# Reading a nanobody interface with a DUF4174 domain

The target is a DUF4174 domain-containing protein from Alphaproteobacteria, possibly just one domain of it: MFDQYHWKYRLLIYYYDHSDKNNKDLIKSEKFISKNKDAVDERKIIFLPINNIDSAWVLADIFNKNGFGFYLIGLDGQIKKFSKKISLLDNLFSIIDNMPMRQSEIKNYVPTQ

The starting binder is a nanobody (VHH): QVQLQESGGGVVGPGGSLRLACAFSGRTSSINAFAWFRQTPGEERDFVAAIFTSNGATSYGDFVEGRFTITRDNAKNTVNLQMNFLKPEDTADYYCAAVLKSPTIFAKFYWGQGTQVTVSS

The two are predicted to dock like this:
């Protein structure tokens, strides 16, 4: 269904309750992504805010098992980190940079300049 | 491994009701949820409703607005969609789906053949 991201992008998913009309963590997450756009793009991260009712994403088994929160999904589609707290974002880039696939990306990038 | 057969589609006037049924057979231990989707020509399938096998929790697409109810009847091996207060924009092919458990974000589905619902004045 959603394999268009498979082996192309990492996903930062914020799975949240649709009924939370004043979701400060959603707003903070969007701001974090915008403020850090270069670092996000370099690591091929797509931010996906997903609520519990308006998309087929809710059917993924991982949301049923872990509930609302932040999911870092690797290139292979597996959860690399889950946290209920937005503080995951404080270490987002360091978590990704320690992944084998990310280290391989860095080693294979050879700037001519 | 899971087979699905929809029934209950038809033609109804605005404000009317229909009850869709999805008969399922086969092993359900690998199934995370049963769901209904709908599709209009030239568009992707839209999520309508789901019922999760682990706890019976339900989820609905935003456009449902409390008008539809998904239920599971374990004795009859059916998943049903009660649709009330139908609108012309609810006209679509309705598909039953079984959603596989997966360790990845990438869901896999078994699909039924579909049943047409037409809401016309």
């Amino acid at each position: 269904m959603f394999d268009q991201y498979h082996w192309k992008y990492r996903l930062l998913i914020y799975y949240y309750d649709h009924s939370d009309k004043n979701n400060k963590d959603l707003i903070k997450s969007e701001k974090f992504i915008s403020k850090n756009k270069d670092a996000v793009d370099e690591r091929k991260i797509i931010f996906l805010p997903i609520n519990n009712i308006d998309s087929a994403w809710v059917l993924a088994d991982i949301f049923n098992k872990n509930g609302f929160g932040f999911y870092l999904i690797g290139l292979d589609g597996q959860i690399k980190k889950f946290s209920k707290k937005i503080s995951l974002l404080d270490n987002l880039f360091s978590i990704i940079d320690n992944m084998p696939m990310r280290q391989s990306e860095i080693k294979n990038y050879v700037p001519t300049q | 491994q899971v087979q699905l057969q929809e029934s209950g589609g038809g033609v109804v006037g605005p404000g009317g009701s229909l009850r869709l049924a999805c008969a399922f057979s086969g092993r359900t231990s690998s199934i995370n949820a049963f769901a209904w989707f709908r599709q209009t020509p030239g568009e992707e399938r839209d999520f309508v409703a789901a019922i999760f096998t682990s706890n019976g929790a339900t989820s609905y697409g935003d456009f449902v607005e409390g008008r539809f109810t998904i239920t599971r009847d374990n004795a009859k091996n059916t998943v049903n969609l009660q649709m009330n207060f139908l609108k012309p924009e609810d006209t679509a092919d309705y598909y039953c789906a079984a959603v596989l458990k997966s360790p990845t974000i990438f869901a896999k589905f078994y699909w039924g053949q579909g049943t047409q619902v037409t809401v016309s004045s």

Numbering runs sequentially along each chain and follows no antibody scheme. All structures and effects described here are computed predictions, which real binding may not follow.

The site has three parts. The target's helical stretch from Ala56 to Asn64 faces the binder's CDR1, CDR2, CDR3 and framework. Beside it lies a hydrophobic pocket, bordered by the Gly77 loop, which receives the tip of CDR3. The target's N-terminal residues form an adjoining rim. Each step mutates the best design so far, called the parent, and is judged against it.

## The CDR3 loop and its neighbors

Step 1. With p.Phe106Pro, the predicted complex seems much more loosely bound. The parent's Phe106 rests against Phe2, Asp3, His6 and Gly77 of the target, whereas the variant has no reliable pose. Proline cannot cover the same surface and restricts the backbone, and either could explain the loss. The parent stays.

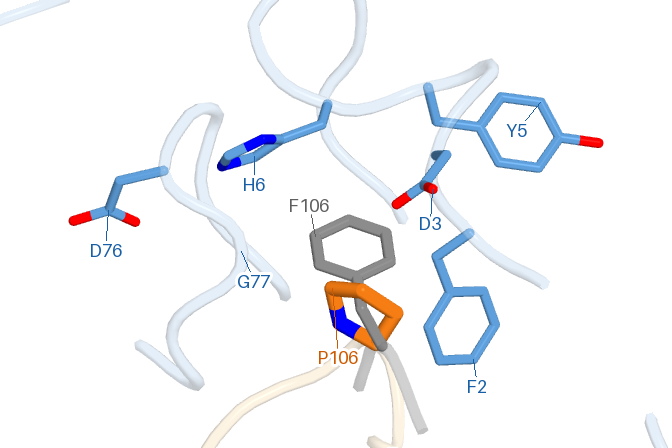
Binder mutation p.Phe106Pro near target Phe2, His6 and Gly77, with the old side chain gray, the new one orange and target residues blue. Each close-up shows one of several predicted models, with close polar atoms joined by dashes; the text follows the consensus of the predictions, so the two can differ.

Step 2. The p.Pro103Met variant is predicted to be the weaker binder and is set aside. Binder Pro103 only grazes target Ile62, Gly77 and Gln78, yet with methionine the model cannot place the nanobody confidently. Such light contacts explain little; a long side chain may suit this part of the loop poorly.

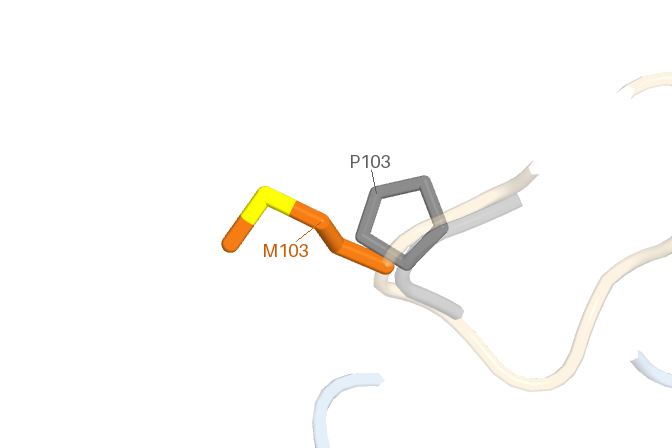
Binder mutation p.Pro103Met, with no target residue close enough to be drawn.

Step 3. Together, p.Ser59Leu, p.Ile105Met and p.Phe109Tyr are predicted to be very unfavorable for binding. In the parent, Ser59 brushes target Asn52, Ile53 and Val58, and Phe109 lies on target Met1 and Leu59. Ile105 fills the pocket formed by Ile13, Trp57, Ile62, Phe63 and Ile73, while its backbone hydrogen-bonds to that of Gly77. Flexible methionine may fit there less well, but three changes and an uncertain pose leave the cause open. None is kept.

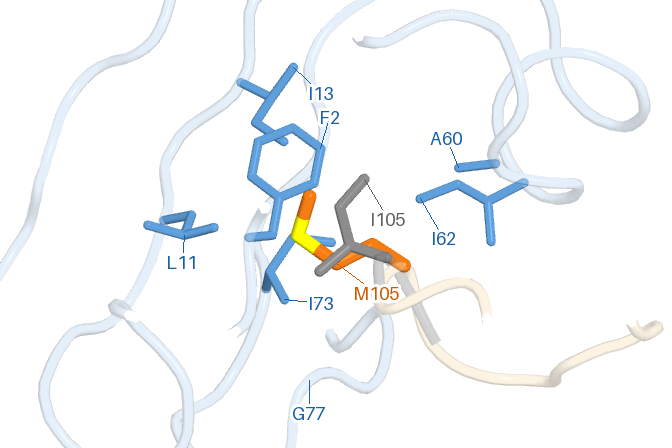
Binder mutation p.Ile105Met among target Leu11, Ile13, Ile62 and Ile73.

## CDR1 against the helix

Step 4. With p.Asn32Asp, the modelled complex seems more loosely bound, so the parent stands. Binder Asn32 hydrogen-bonds to the target's Leu59 backbone and to Asn64, and leans on Asp61. The variant yields no dependable pose. Aspartate has nearly the same shape, but it lacks the amide hydrogen-bond donor and would bring a negative charge beside Asp61, both plausible costs.

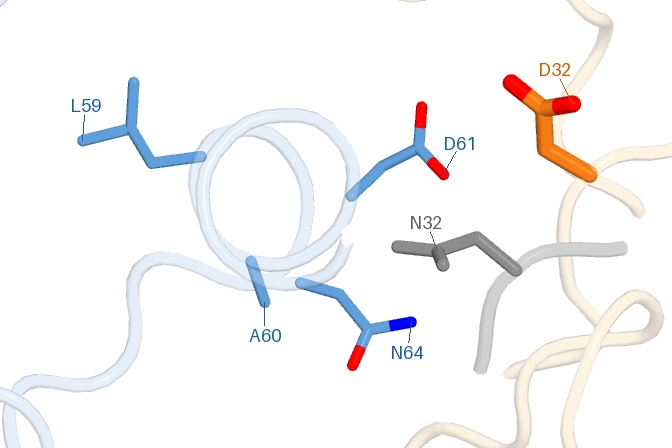
Binder mutation p.Asn32Asp beside target Leu59, Asp61 and Asn64.

## The pocket and its rim

Step 5. The variant carrying p.Ser59Asp and p.Ile105Leu is predicted to be by far the weaker binder and is dropped. One mutation puts a charge where serine lightly meets the target's Ile53 region; the other moves the branch point of the side chain in the pocket. No trustworthy pose emerges. Leucine is as hydrophobic as isoleucine, so shape may matter, although Asp59 could equally be responsible.

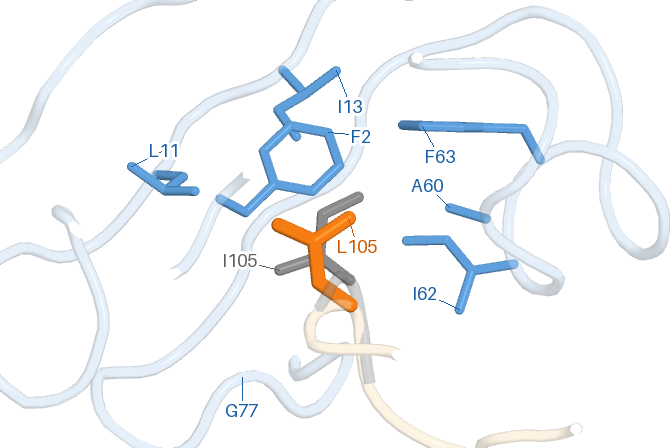
Binder mutation p.Ile105Leu among target Leu11, Ile13, Ile62 and Phe63.

Step 6. On its own, p.Ile105Thr is predicted to be strongly unfavorable for binding. The parent's well-seated CDR3 tip gives way to an uncertain placement. Threonine keeps isoleucine's branching but is shorter and carries a hydroxyl, so it probably underfills the pocket and buries a polar group. This single mutation shows that position 105 matters in itself, and Ile105 stays.

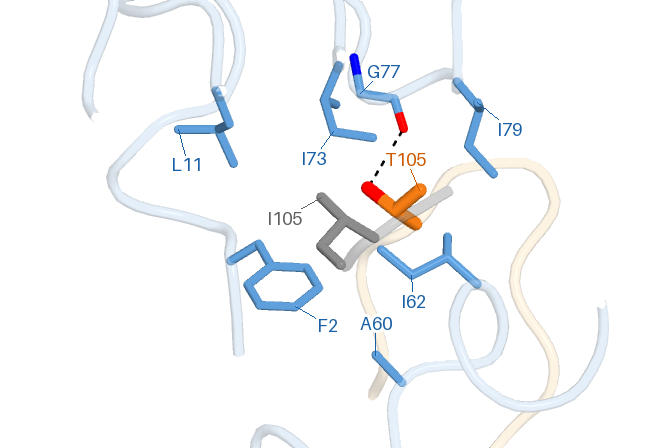
Binder mutation p.Ile105Thr near target Leu11, Ile62, Ile73 and Gly77.

Step 7. With p.Ile105Lys and p.Phe109Tyr, the computed complex seems far more loosely bound, and both are discarded. Neither the parent's pocket contacts nor its packing on target Met1 and Leu59 can be followed into the variant, whose pose is unresolved. Burying lysine's charge is usually costly, which makes it the likelier cause, though the pair is not separated.

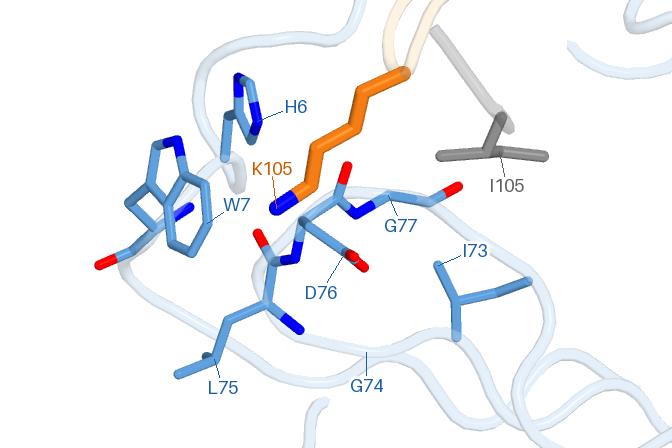
Binder mutation p.Ile105Lys, laid onto the parent's pose, near target His6, Trp7, Ile73 and Gly77.

Step 8. The variant combining p.Thr104Ser, p.Phe106Tyr and p.Phe109Tyr is predicted to be the stronger binder and becomes the parent. Where Thr104 simply rests on target Gly77, Ser104 hydrogen-bonds to its backbone. Tyr106 keeps Phe2, His6 and Gly77 and trades Asp3 for Tyr5. Tyr109 holds Met1 but leaves Leu59.

The new hydrogen bond may help, and tyrosine suits a partly polar rim, but no mutation can claim the gain alone. Tyr109 is evidently tolerated here, which shifts suspicion in steps 3 and 7 toward its companions.

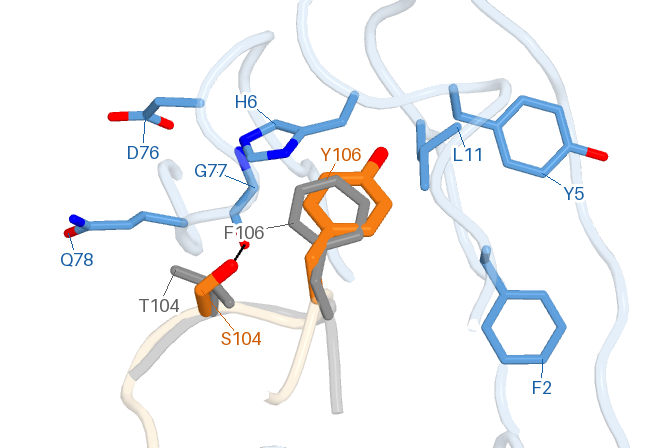
Binder mutations p.Phe106Tyr and p.Thr104Ser near target Phe2, Tyr5, His6 and Gly77.

## Around Asp61 and the N-terminus

Step 9. The mutation p.Asn32Gln is predicted to be unfavorable for binding, so Asn32 remains. Glutamine preserves the hydrogen bond to the target's Leu59 backbone and the packing on Asp61, and adds a bond to the Asp61 backbone. Elsewhere, binder Phe47 loses contact with target Ala56. The longer side chain may nudge the nanobody off its seat: an extra hydrogen bond need not improve the whole interface.

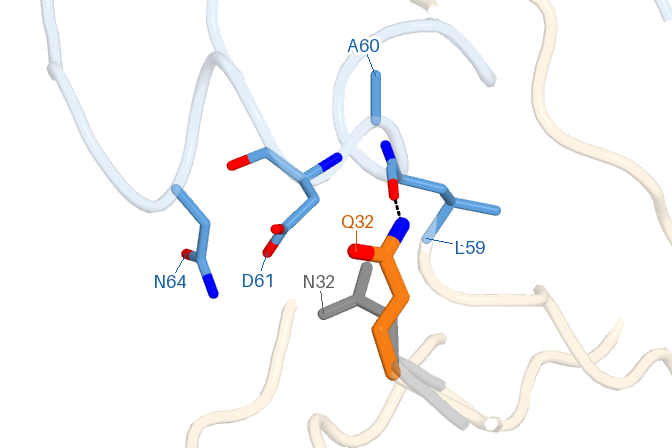
Binder mutation p.Asn32Gln beside target Leu59, Asp61 and Asn64.

Step 10. With p.Tyr106Lys and p.Tyr109His, the predicted complex seems much more loosely bound, and the parent is retained. Tyr106 covers target Phe2, Tyr5, His6 and Gly77, and Tyr109 covers Met1; their replacements give no convincing pose. Lysine has no ring and histidine a smaller, more polar one. As in step 1, the rim appears to want aromatic cover, though the blame cannot be divided.

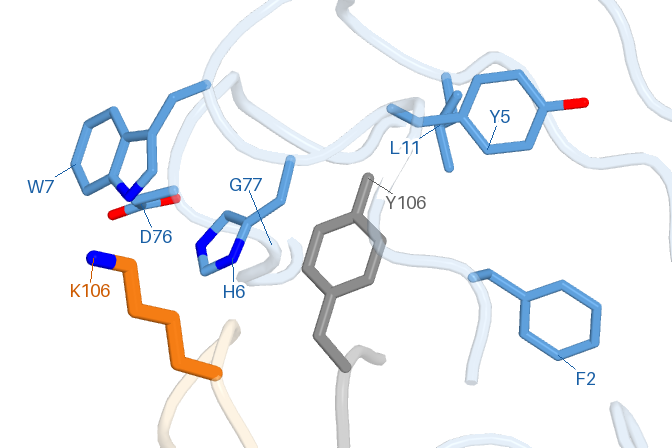
Binder mutation p.Tyr106Lys, laid onto the parent's pose, near target Phe2, Tyr5, His6 and Gly77.

Step 11. The variant with p.Ala57Arg and p.Pro103Gly is predicted to be the stronger binder, and both are carried forward. Binder position 57 makes no lasting target contact before or after. Pro103 only skims the target around Ile62 and Gly77, whereas Gly103 forms a backbone hydrogen bond to Asp61. Binder Ser102 does likewise, and Ala107 settles on target Ala60. Glycine's flexibility and free backbone NH may let the loop approach the helix, although a contribution from Arg57 cannot be excluded.

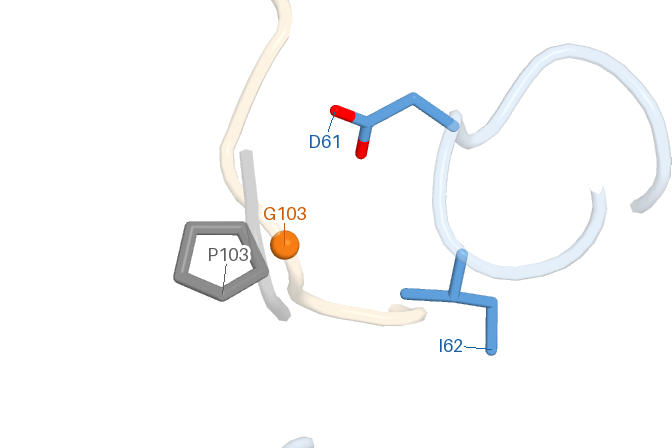
Binder mutation p.Pro103Gly next to target Asp61 and Ile62.

Step 12. The pair p.Lys101Arg and p.Tyr109Phe is predicted to be unfavorable for binding and is not kept. Arg101 presses on target Asp61, which Lys101 only grazes, and binder Tyr106 gains Asp3. However, position 109 switches from target Met1 to Leu59, and binder Trp111 also loses Met1. Uncovering that methionine may outweigh the gains, but either mutation could be responsible.

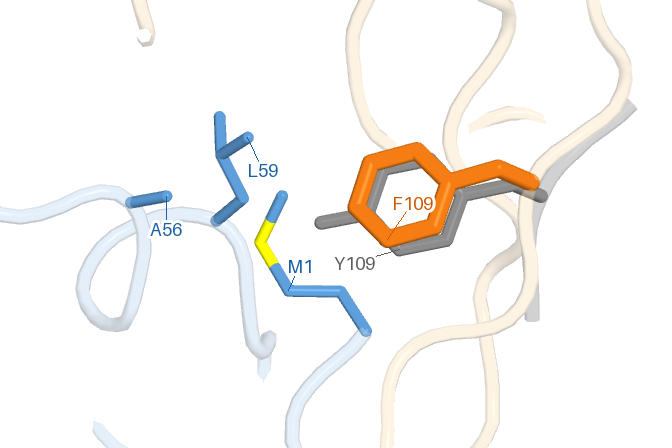
Binder mutation p.Tyr109Phe near target Met1, Ala56 and Leu59.

## The CDR2 face

Step 13. With p.Ser59Ile, the modelled complex seems more tightly bound, and this variant is the new parent. Serine hardly reaches target Ile53, whereas isoleucine packs against it. Binder Phe47 also gains contact with Asp54, and Arg57 now hydrogen-bonds to the target's Asn52 backbone. A hydrophobic partner for Ile53 probably draws this edge closer. Leucine and aspartate at binder position 59 appear only alongside changes to Ile105, so their own effects remain unknown.

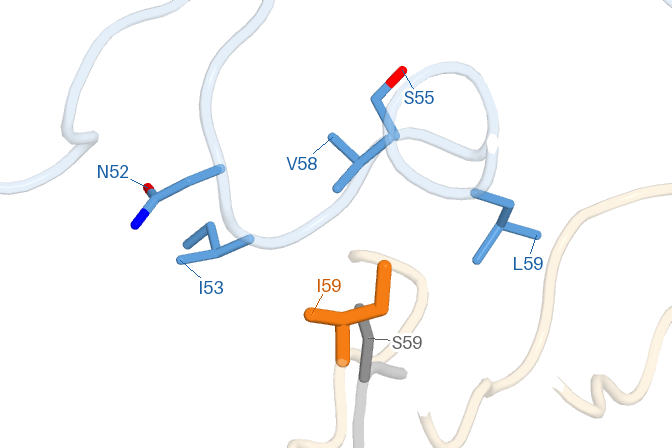
Binder mutation p.Ser59Ile near target Asn52, Ile53 and Val58.

Step 14. The p.Phe52Tyr variant is predicted to be much the weaker binder and is rejected. Binder Phe52 lies against target Val58 and Leu59. Tyrosine exchanges that packing for a hydrogen bond to the Val58 backbone, and Tyr106 gains one to the His6 backbone. Meanwhile, the contacts won in step 13 by Ile59, Phe47 and Arg57 all disappear. Accommodating the hydroxyl seems to displace the CDR2 face, so a swap that may suit the rim is costly on this hydrophobic patch.

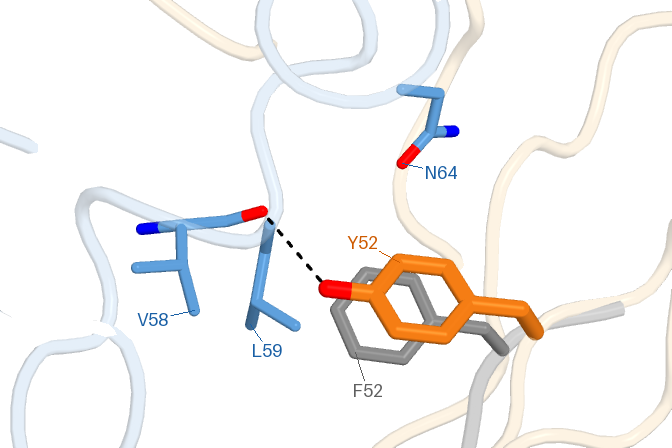
Binder mutation p.Phe52Tyr beside target Val58, Leu59 and Asn64.

## The contacts surrounding Asp61

Step 15. Combined, p.Asn32Asp, p.Lys101Phe and p.Gly103Lys are predicted to be highly unfavorable for binding, leaving the parent unchanged. All three original residues meet target Asp61, Asn32 and Lys101 by packing and Gly103 through its backbone. The variant cannot be positioned with confidence. Asp32 is already unfavorable alone in step 4, while Phe101 removes a complementary charge and Lys103 may hinder the loop. Their shares are unknown.

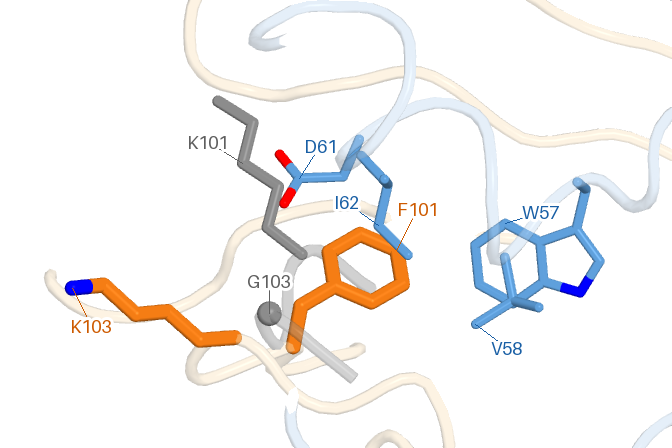
Binder mutations p.Gly103Lys and p.Lys101Phe near target Trp57, Val58, Asp61 and Ile62.

Step 16. With p.Gly103Leu, the predicted complex seems far more loosely bound, so glycine stays. The backbone hydrogen bond to target Asp61 is lost, and leucine merely brushes Gly77, Gln78 and Ile79. Binder Asn32 also loses its bond to Asn64, and Phe47 comes away from Asp54 and Ala56. Together with the proline, methionine and lysine designs, this suggests that the loop reaches Asp61 best with no side chain at position 103.

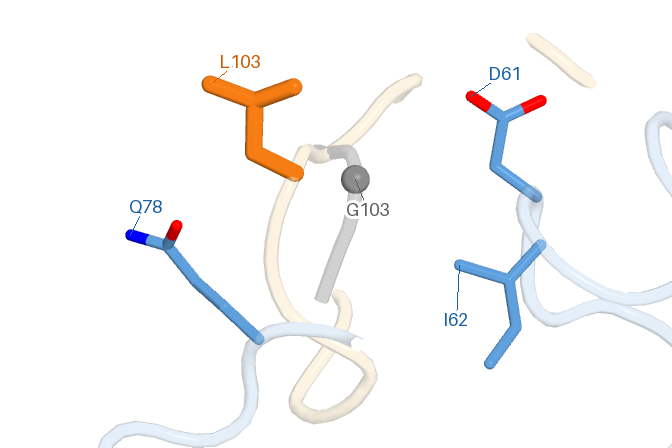
Binder mutation p.Gly103Leu near target Asp61, Ile62 and Gln78.

## The whole interface

The best design is the parent from step 13, predicted to bind far better than the start, with a confidently modelled interface. It carries p.Ala57Arg, p.Ser59Ile, p.Pro103Gly, p.Thr104Ser, p.Phe106Tyr and p.Phe109Tyr.

Its sequence is: QVQLQESGGGVVGPGGSLRLACAFSGRTSSINAFAWFRQTPGEERDFVAAIFTSNGRTIYGDFVEGRFTITRDNAKNTVNLQMNFLKPEDTADYYCAAVLKSGSIYAKYYWGQGTQVTVSS

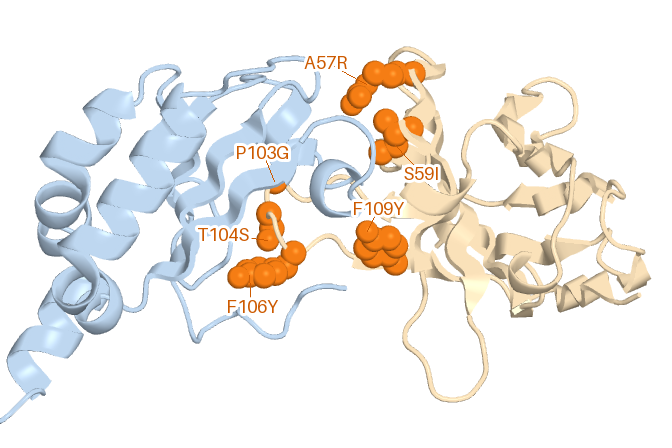
The whole final complex, with the target pale blue, the binder pale orange and side chains that differ from the start as orange spheres.

The predictions favor isoleucine at binder position 105, filling the pocket and pairing its backbone with target Gly77. Beside it, they favor aromatic rings at 106 and 109 over the N-terminal rim, and serine at 104, although the serine and both tyrosines gain only as a group.

Along the helix, target Leu59 is covered by the binder's Phe37, Phe47, Ala50, Phe52 and Val99. Here the predictions favor a ring without a hydroxyl at 52, a short neutral amide at 32, and glycine at 103 to present backbone to Asp61. At the edge, they favor isoleucine at 59 against target Ile53, with Arg57 reaching the Asn52 backbone. Binder Asp62 remains close to the like-charged target Asp54, a possible repulsion that no step tests.

The changes to avoid, on these predictions, are polar residues in the pocket, loss of the ring at 106, bulk at 103, negative charge at 32, and hydrogen bonds gained at the expense of hydrophobic packing.